Q: The target is an EAL domain-containing protein from Acidobacteriota: MNSAILDSILSGNRPAVTFAHPIVELKAGHTVARELLTRFHVDGGGMRTVGDLLTDTSLSPESRVRLDLLCLEAVFTALERHPVTDHLLFVNLAPLTLEHPGFWKRLEPWLWHLSIPPHRVVLEITESFGGMDPSRLEASARRLRDLGLRIAVDDLGSGIASLAHMSRLSPDFFKVDRSLVAGVDRRPYQAALLNALAHFASRMRVGYIVEGIETGAELQAVIDADVPWGQGFIFGEPEPMVLP

The starting minibinder is: MRRRRDDDDDDEIIIALLKRLLKVQDQLREVEGGDDDDETRRERRRLERRFDRIFAKLMRAMARR

A: All structures and binding effects described here are computed predictions, not measurements.

Q: The first step changes the binder's glutamate 48 to aspartate and aspartate 52 to glutamate, in helix 2. Glu48 rests against the target's Tyr189, which Asp52 only grazes. Is this neutral for binding?

A: No, it's predicted to be very detrimental, leaving no reliable bound structure. The shorter Asp48 may fall short of Tyr189, though either mutation could be responsible. The starting design remains the reference.

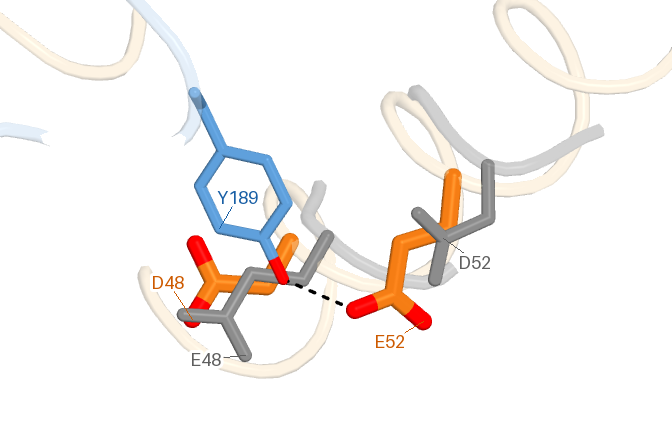
Glutamate 48 to aspartate and aspartate 52 to glutamate near Tyr189, with old side chains gray, new ones orange and target residues blue. Each close-up shows one of several predicted models, with close polar atoms joined by dashes; the text counts only contacts that most of the models share.

Q: In helix 1, Ile14 touches the target's Phe200 and Arg203, and Leu21 its Leu193. Which binds more tightly, the reference or a variant with isoleucine 14 to leucine and leucine 21 to phenylalanine?

A: The reference, by a wide predicted margin. The variant has no convincing placement. Both positions stay hydrophobic, so shape is the likely problem.

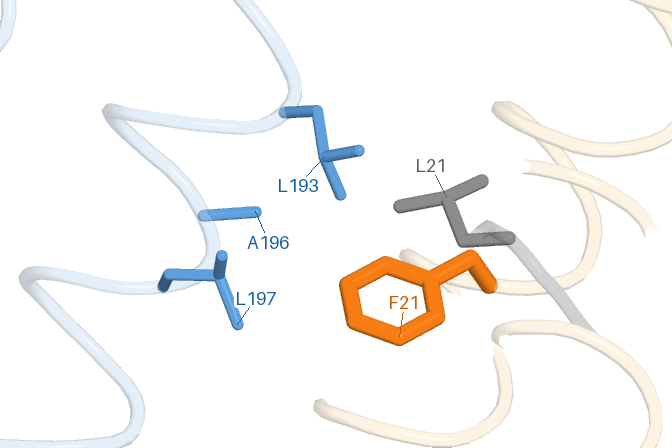
Leucine 21 to phenylalanine, with the target's Leu193, Ala196 and Leu197.

Q: Next come glutamate 32 to tryptophan and glutamate 48 to serine. Glu32, in helix 1, forms a salt bridge with the target's Arg187, while Glu48 meets Tyr189. Should I worry?

A: Yes, predicted binding worsens greatly, and the complex becomes uncertain. Tryptophan cannot form that salt bridge and serine has little reach, so both could contribute.

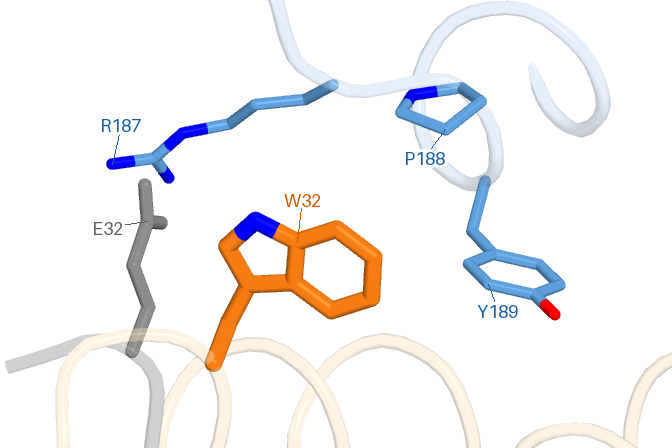
Glutamate 32 to tryptophan, with the target's Arg187, Pro188 and Tyr189.

Q: Lys19, in helix 1, lies against the target's Ile160, Leu163 and Ala164. Is lysine 19 to alanine neutral?

A: No, it's predicted to be beneficial, and this variant becomes the reference. Ala19 touches only Ile160. A small nonpolar group probably suits this greasy patch better than a long, charged one.

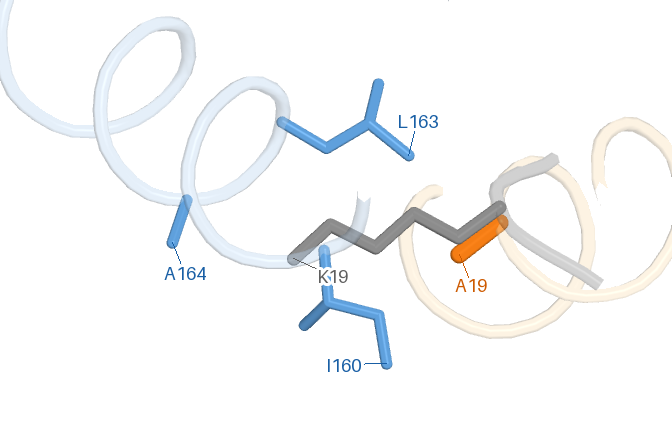
Lysine 19 to alanine, with the target's Ile160, Leu163 and Ala164.

Q: Back at the pair beside the target's Tyr189, how does glutamate 48 to glutamine with aspartate 52 to lysine compare?

A: It looks equivalent in predicted binding, so the reference stays. Both new side chains lean on Tyr189, and the binder's Leu22 gains contact with the target's Leu180. Neither acidic charge seems essential.

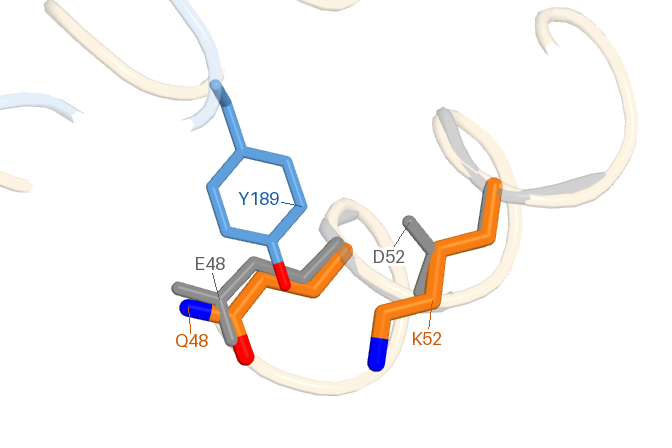
Glutamate 48 to glutamine and aspartate 52 to lysine, beside the target's Tyr189.

Q: Leu18, in helix 1, contacts the target's Leu197 and Phe200. Phe51, in helix 2, covers its Tyr189, Ala192 and Leu193. Could leucine 18 to glutamate with phenylalanine 51 to alanine wreck binding?

A: Yes, the predicted loss is large, with no dependable binding arrangement. Putting a charge among nonpolar residues and removing a broad ring could each be costly.

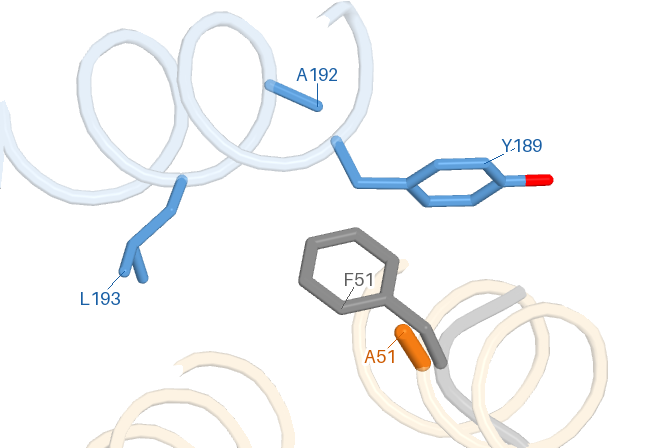
Phenylalanine 51 to alanine, overlaid on the earlier design's pose, with the target's Tyr189, Ala192 and Leu193.

Q: Are phenylalanine 51 to leucine and arginine 65 to tyrosine neutral together? Phe51 covers that same patch, and Arg65, ending the binder's tail, touches the target's like-charged Arg203.

A: No, they're computed to be highly detrimental, and the binder's position is again uncertain. Leucine may not replace the ring's flat surface, but this step cannot separate the mutations.

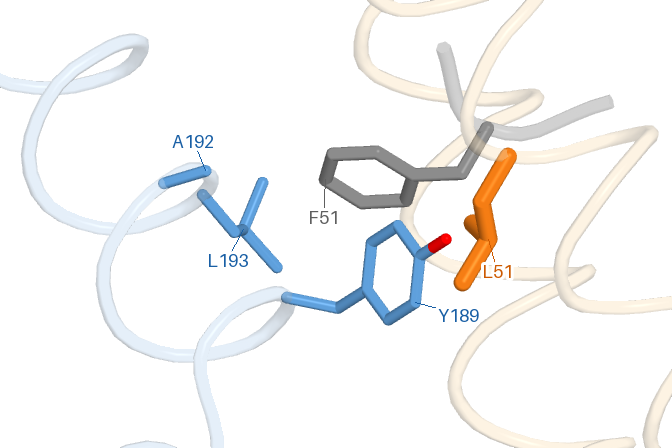
Phenylalanine 51 to leucine, with the target's Tyr189, Ala192 and Leu193.

Q: Arg3, in the binder's opening loop, sits near the target's Arg205, much as Arg65 adjoins Arg203. Does arginine 3 to methionine with arginine 65 to glutamine bind more tightly than the reference?

A: The predictions look equivalent, so neither mutation is kept. Met3 has no stable contact and Gln65 just brushes Arg203. These repulsions probably matter little, which also points suspicion toward Leu51 in the previous step.

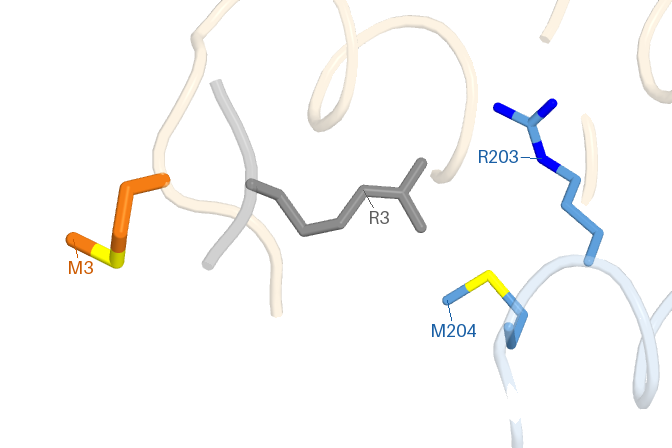
Arginine 3 to methionine, with the target's Arg203 and Met204.

Q: Phe55, in helix 2, lies across the target's Ala192 and Ala196. Should phenylalanine 55 to isoleucine worry me?

A: Yes, binding is predicted to worsen. Ile55 reaches only Ala192. A branched side chain probably fits this shallow surface less well than a ring.

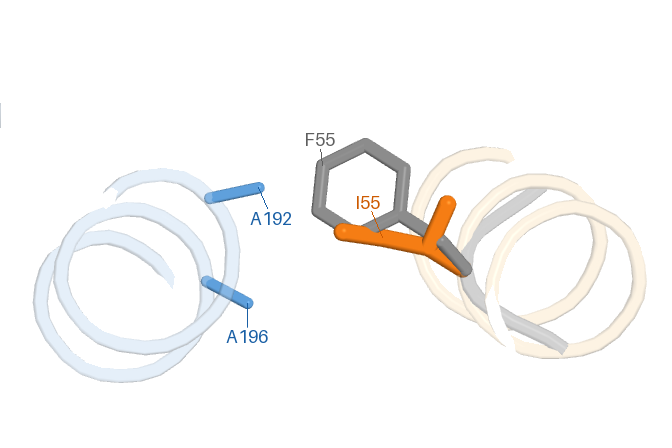
Phenylalanine 55 to isoleucine, with the target's Ala192 and Ala196.

Q: Is glutamate 48 to lysine, alone, neutral at the contact with the target's Tyr189?

A: Yes, it's predicted to be neutral and isn't kept. Lys48 still rests on the ring. With glutamate, glutamine and lysine all tolerated, length seems more important than charge.

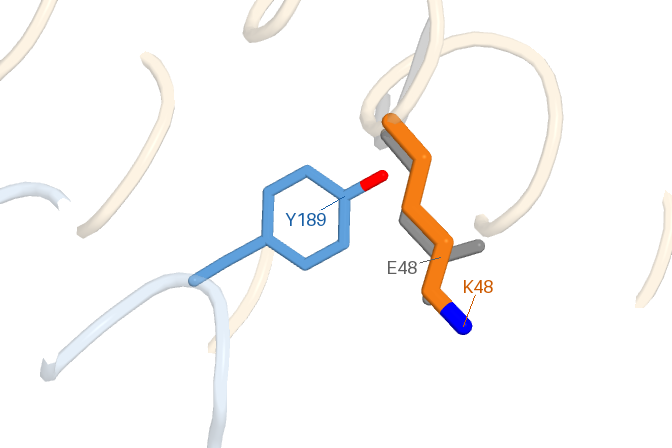
Glutamate 48 to lysine, beside the target's Tyr189.

Q: Leu18 sits against the target's Leu197 and Phe200. Which binds more tightly, leucine 18 to tyrosine or the reference?

A: The predictions strongly favor the reference. Tyr18 hydrogen-bonds to the target's Ser158 backbone and touches Leu163, Leu193, Ala196 and Leu197, but leaves Phe200. The binder's Asp11 loses Met204, Ile15 loses Phe200, and Leu22 shifts from Leu163 to Ser158 and Ile160. The bulky ring apparently disturbs packing along helix 1.

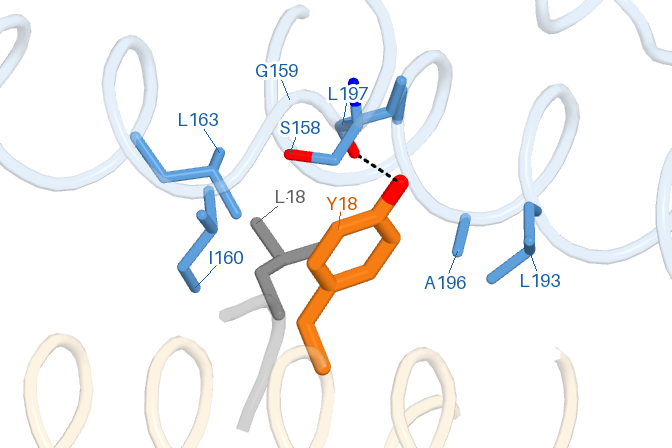
Leucine 18 to tyrosine, with target residues including Ser158, Leu163, Leu193 and Leu197.

Q: Now phenylalanine 55 to tyrosine and methionine 62 to phenylalanine, in helix 2. Phe55 covers the target's Ala192 and Ala196. Met62 touches its His199, Phe200 and Arg203, with a backbone hydrogen bond to Arg203. Should I worry?

A: No, the pair is expected to enhance binding, and both join the reference. Tyr55 retains the alanine contacts and hydrogen-bonds to the target's Asn195. Phe62 keeps the same neighbors without the backbone bond, and Leu18 gains Ala196. The hydroxyl, the added aromatic packing or both could explain it.

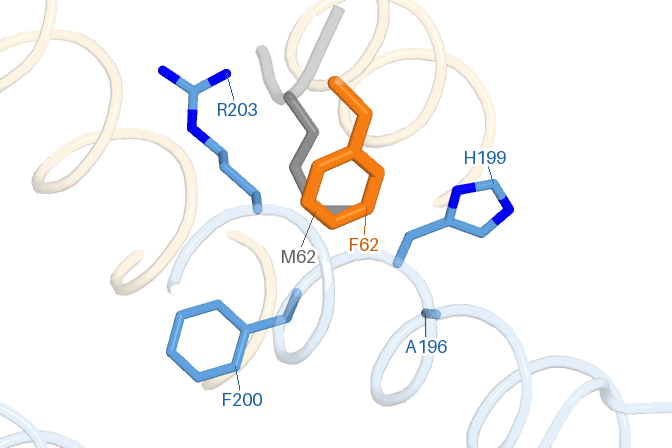
Methionine 62 to phenylalanine, with the target's Ala196, His199, Phe200 and Arg203.

Q: Leu18 now contacts the target's Ala196, Leu197 and Phe200. Is leucine 18 to methionine neutral?

A: Yes, predicted binding is similar, so leucine stays. Met18 keeps those contacts and adds Leu163, while the binder's Ile14 and Ile15 reach Met204. A flexible nonpolar chain seems to fit where tyrosine does not.

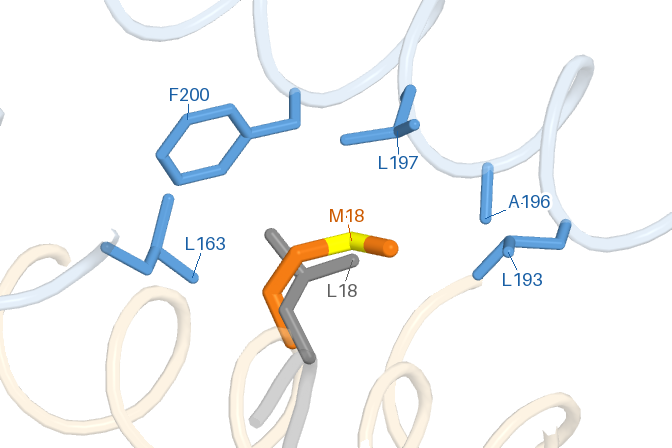
Leucine 18 to methionine, with the target's Leu163, Leu193, Ala196, Leu197 and Phe200.

Q: Asp35, in the loop between the binder's helices, has no lasting target contact. How does aspartate 35 to proline compare?

A: It's computed to be equivalent, and the reference stands. Pro35 also stays clear of the target, which probably explains it.

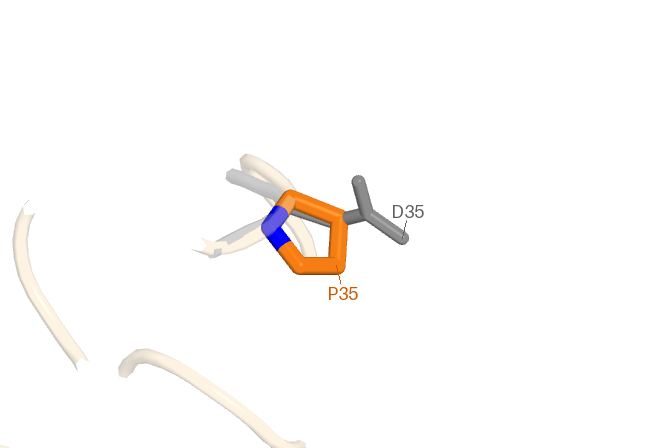
Aspartate 35 to proline, with no target residue close enough to draw.

Q: Glu32 pairs with the target's Arg187, and Phe62 meets its His199, Phe200 and Arg203. Might glutamate 32 to arginine with phenylalanine 62 to leucine hurt?

A: Yes, predicted binding weakens. Arg32 loses the salt bridge, the binder's Arg29 loses its hydrogen bond to Ser179's backbone, and Leu18 leaves Ala196. Leu62 keeps its neighbors, and Arg203 gains a salt bridge from Asp10 and backbone hydrogen bonds from binder residues 61, 62 and 64. These gains apparently cannot offset the reversed charge, the missing ring or both.

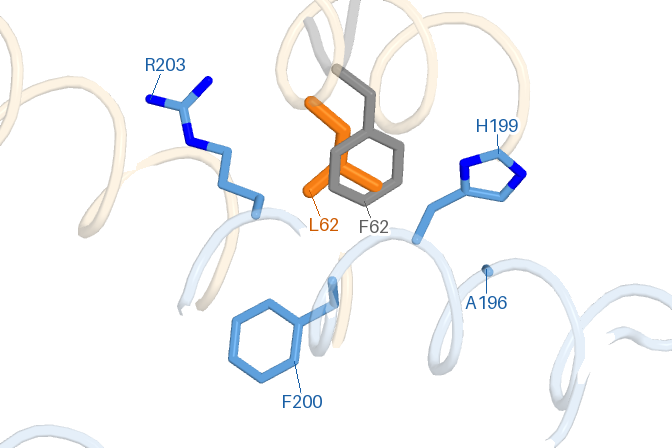
Phenylalanine 62 to leucine, with the target's Ala196, His199, Phe200 and Arg203.

Q: Asp8, early in helix 1, has no steady target contact. Is aspartate 8 to alanine neutral?

A: Yes, according to the prediction, and it isn't kept. Ala8 likewise lies outside the interface.

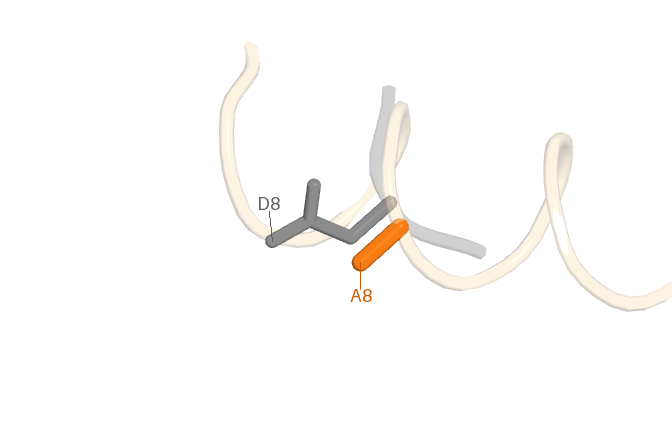
Aspartate 8 to alanine, with no target residue close enough to draw.

Q: Arg64, in the tail, has no firm target contact in the reference. Which binds more tightly, that design or arginine 64 to asparagine?

A: Neither; the predictions look alike, so arginine stays. Asn64 finds no stable partner either.

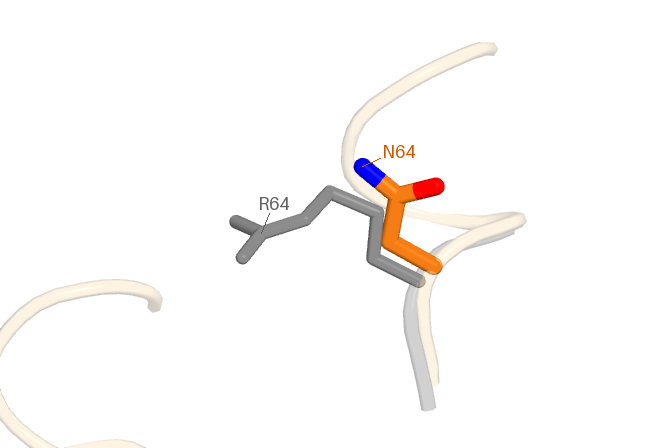
Arginine 64 to asparagine, with no target residue close enough to draw.

Q: Tyr55 covers the target's Ala192 and Ala196 and bonds to Asn195, while Arg64 is free. Should tyrosine 55 to histidine with arginine 64 to isoleucine worry me?

A: No, predicted binding is about unchanged, and the reference stays. His55 only skims Ala192 and Ile64 grazes Arg203, while Phe62 gains Ala196, perhaps compensating. The Asn195 bond therefore seems dispensable.

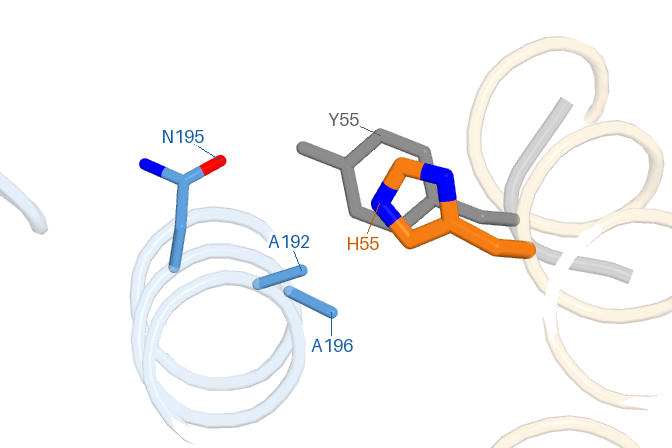
Tyrosine 55 to histidine, with the target's Ala192, Asn195 and Ala196.

Q: Which design is best overall?

A: The one carrying lysine 19 to alanine, phenylalanine 55 to tyrosine and methionine 62 to phenylalanine. It has a confidently modelled interface and far better predicted binding than the start: MRRRRDDDDDDEIIIALLARLLKVQDQLREVEGGDDDDETRRERRRLERRFDRIYAKLMRAFARR

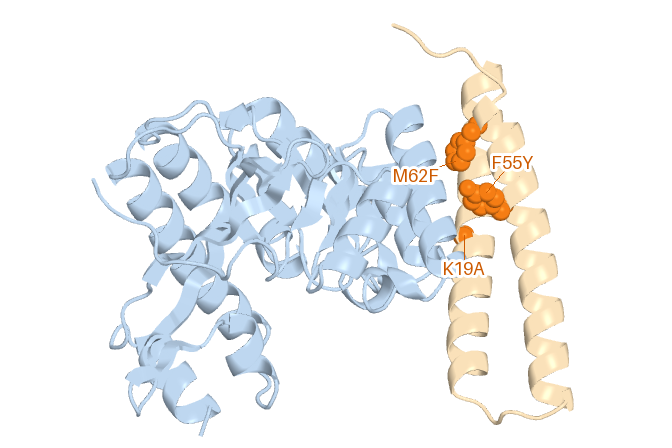
The final complex, with the target pale blue, the binder pale orange and side chains differing from the start as orange spheres.

Q: What does this target want from a binder?

A: The predictions favor well-fitted nonpolar side chains at binder positions 14, 15, 18, 21 and 22, covering the target's Leu163, Leu193, Leu197 and Phe200. Position 18 takes leucine or methionine, and 19 prefers alanine to lysine. In helix 2 they favor rings at 51, 55 and 62, along the target from Tyr189 to Arg203, and a long side chain at 48. The best design also keeps salt bridges from Asp11 to Arg203 and Glu32 to Arg187.

They disfavor tyrosine at 18 and isoleucine at 55. Paired mutations also caution, less conclusively, against charge at 18, bulk at 21, shrinking 48 or 51, and losing the acid at 32. The tested changes at 3, 8, 35 and 64 offer no clear predicted gain.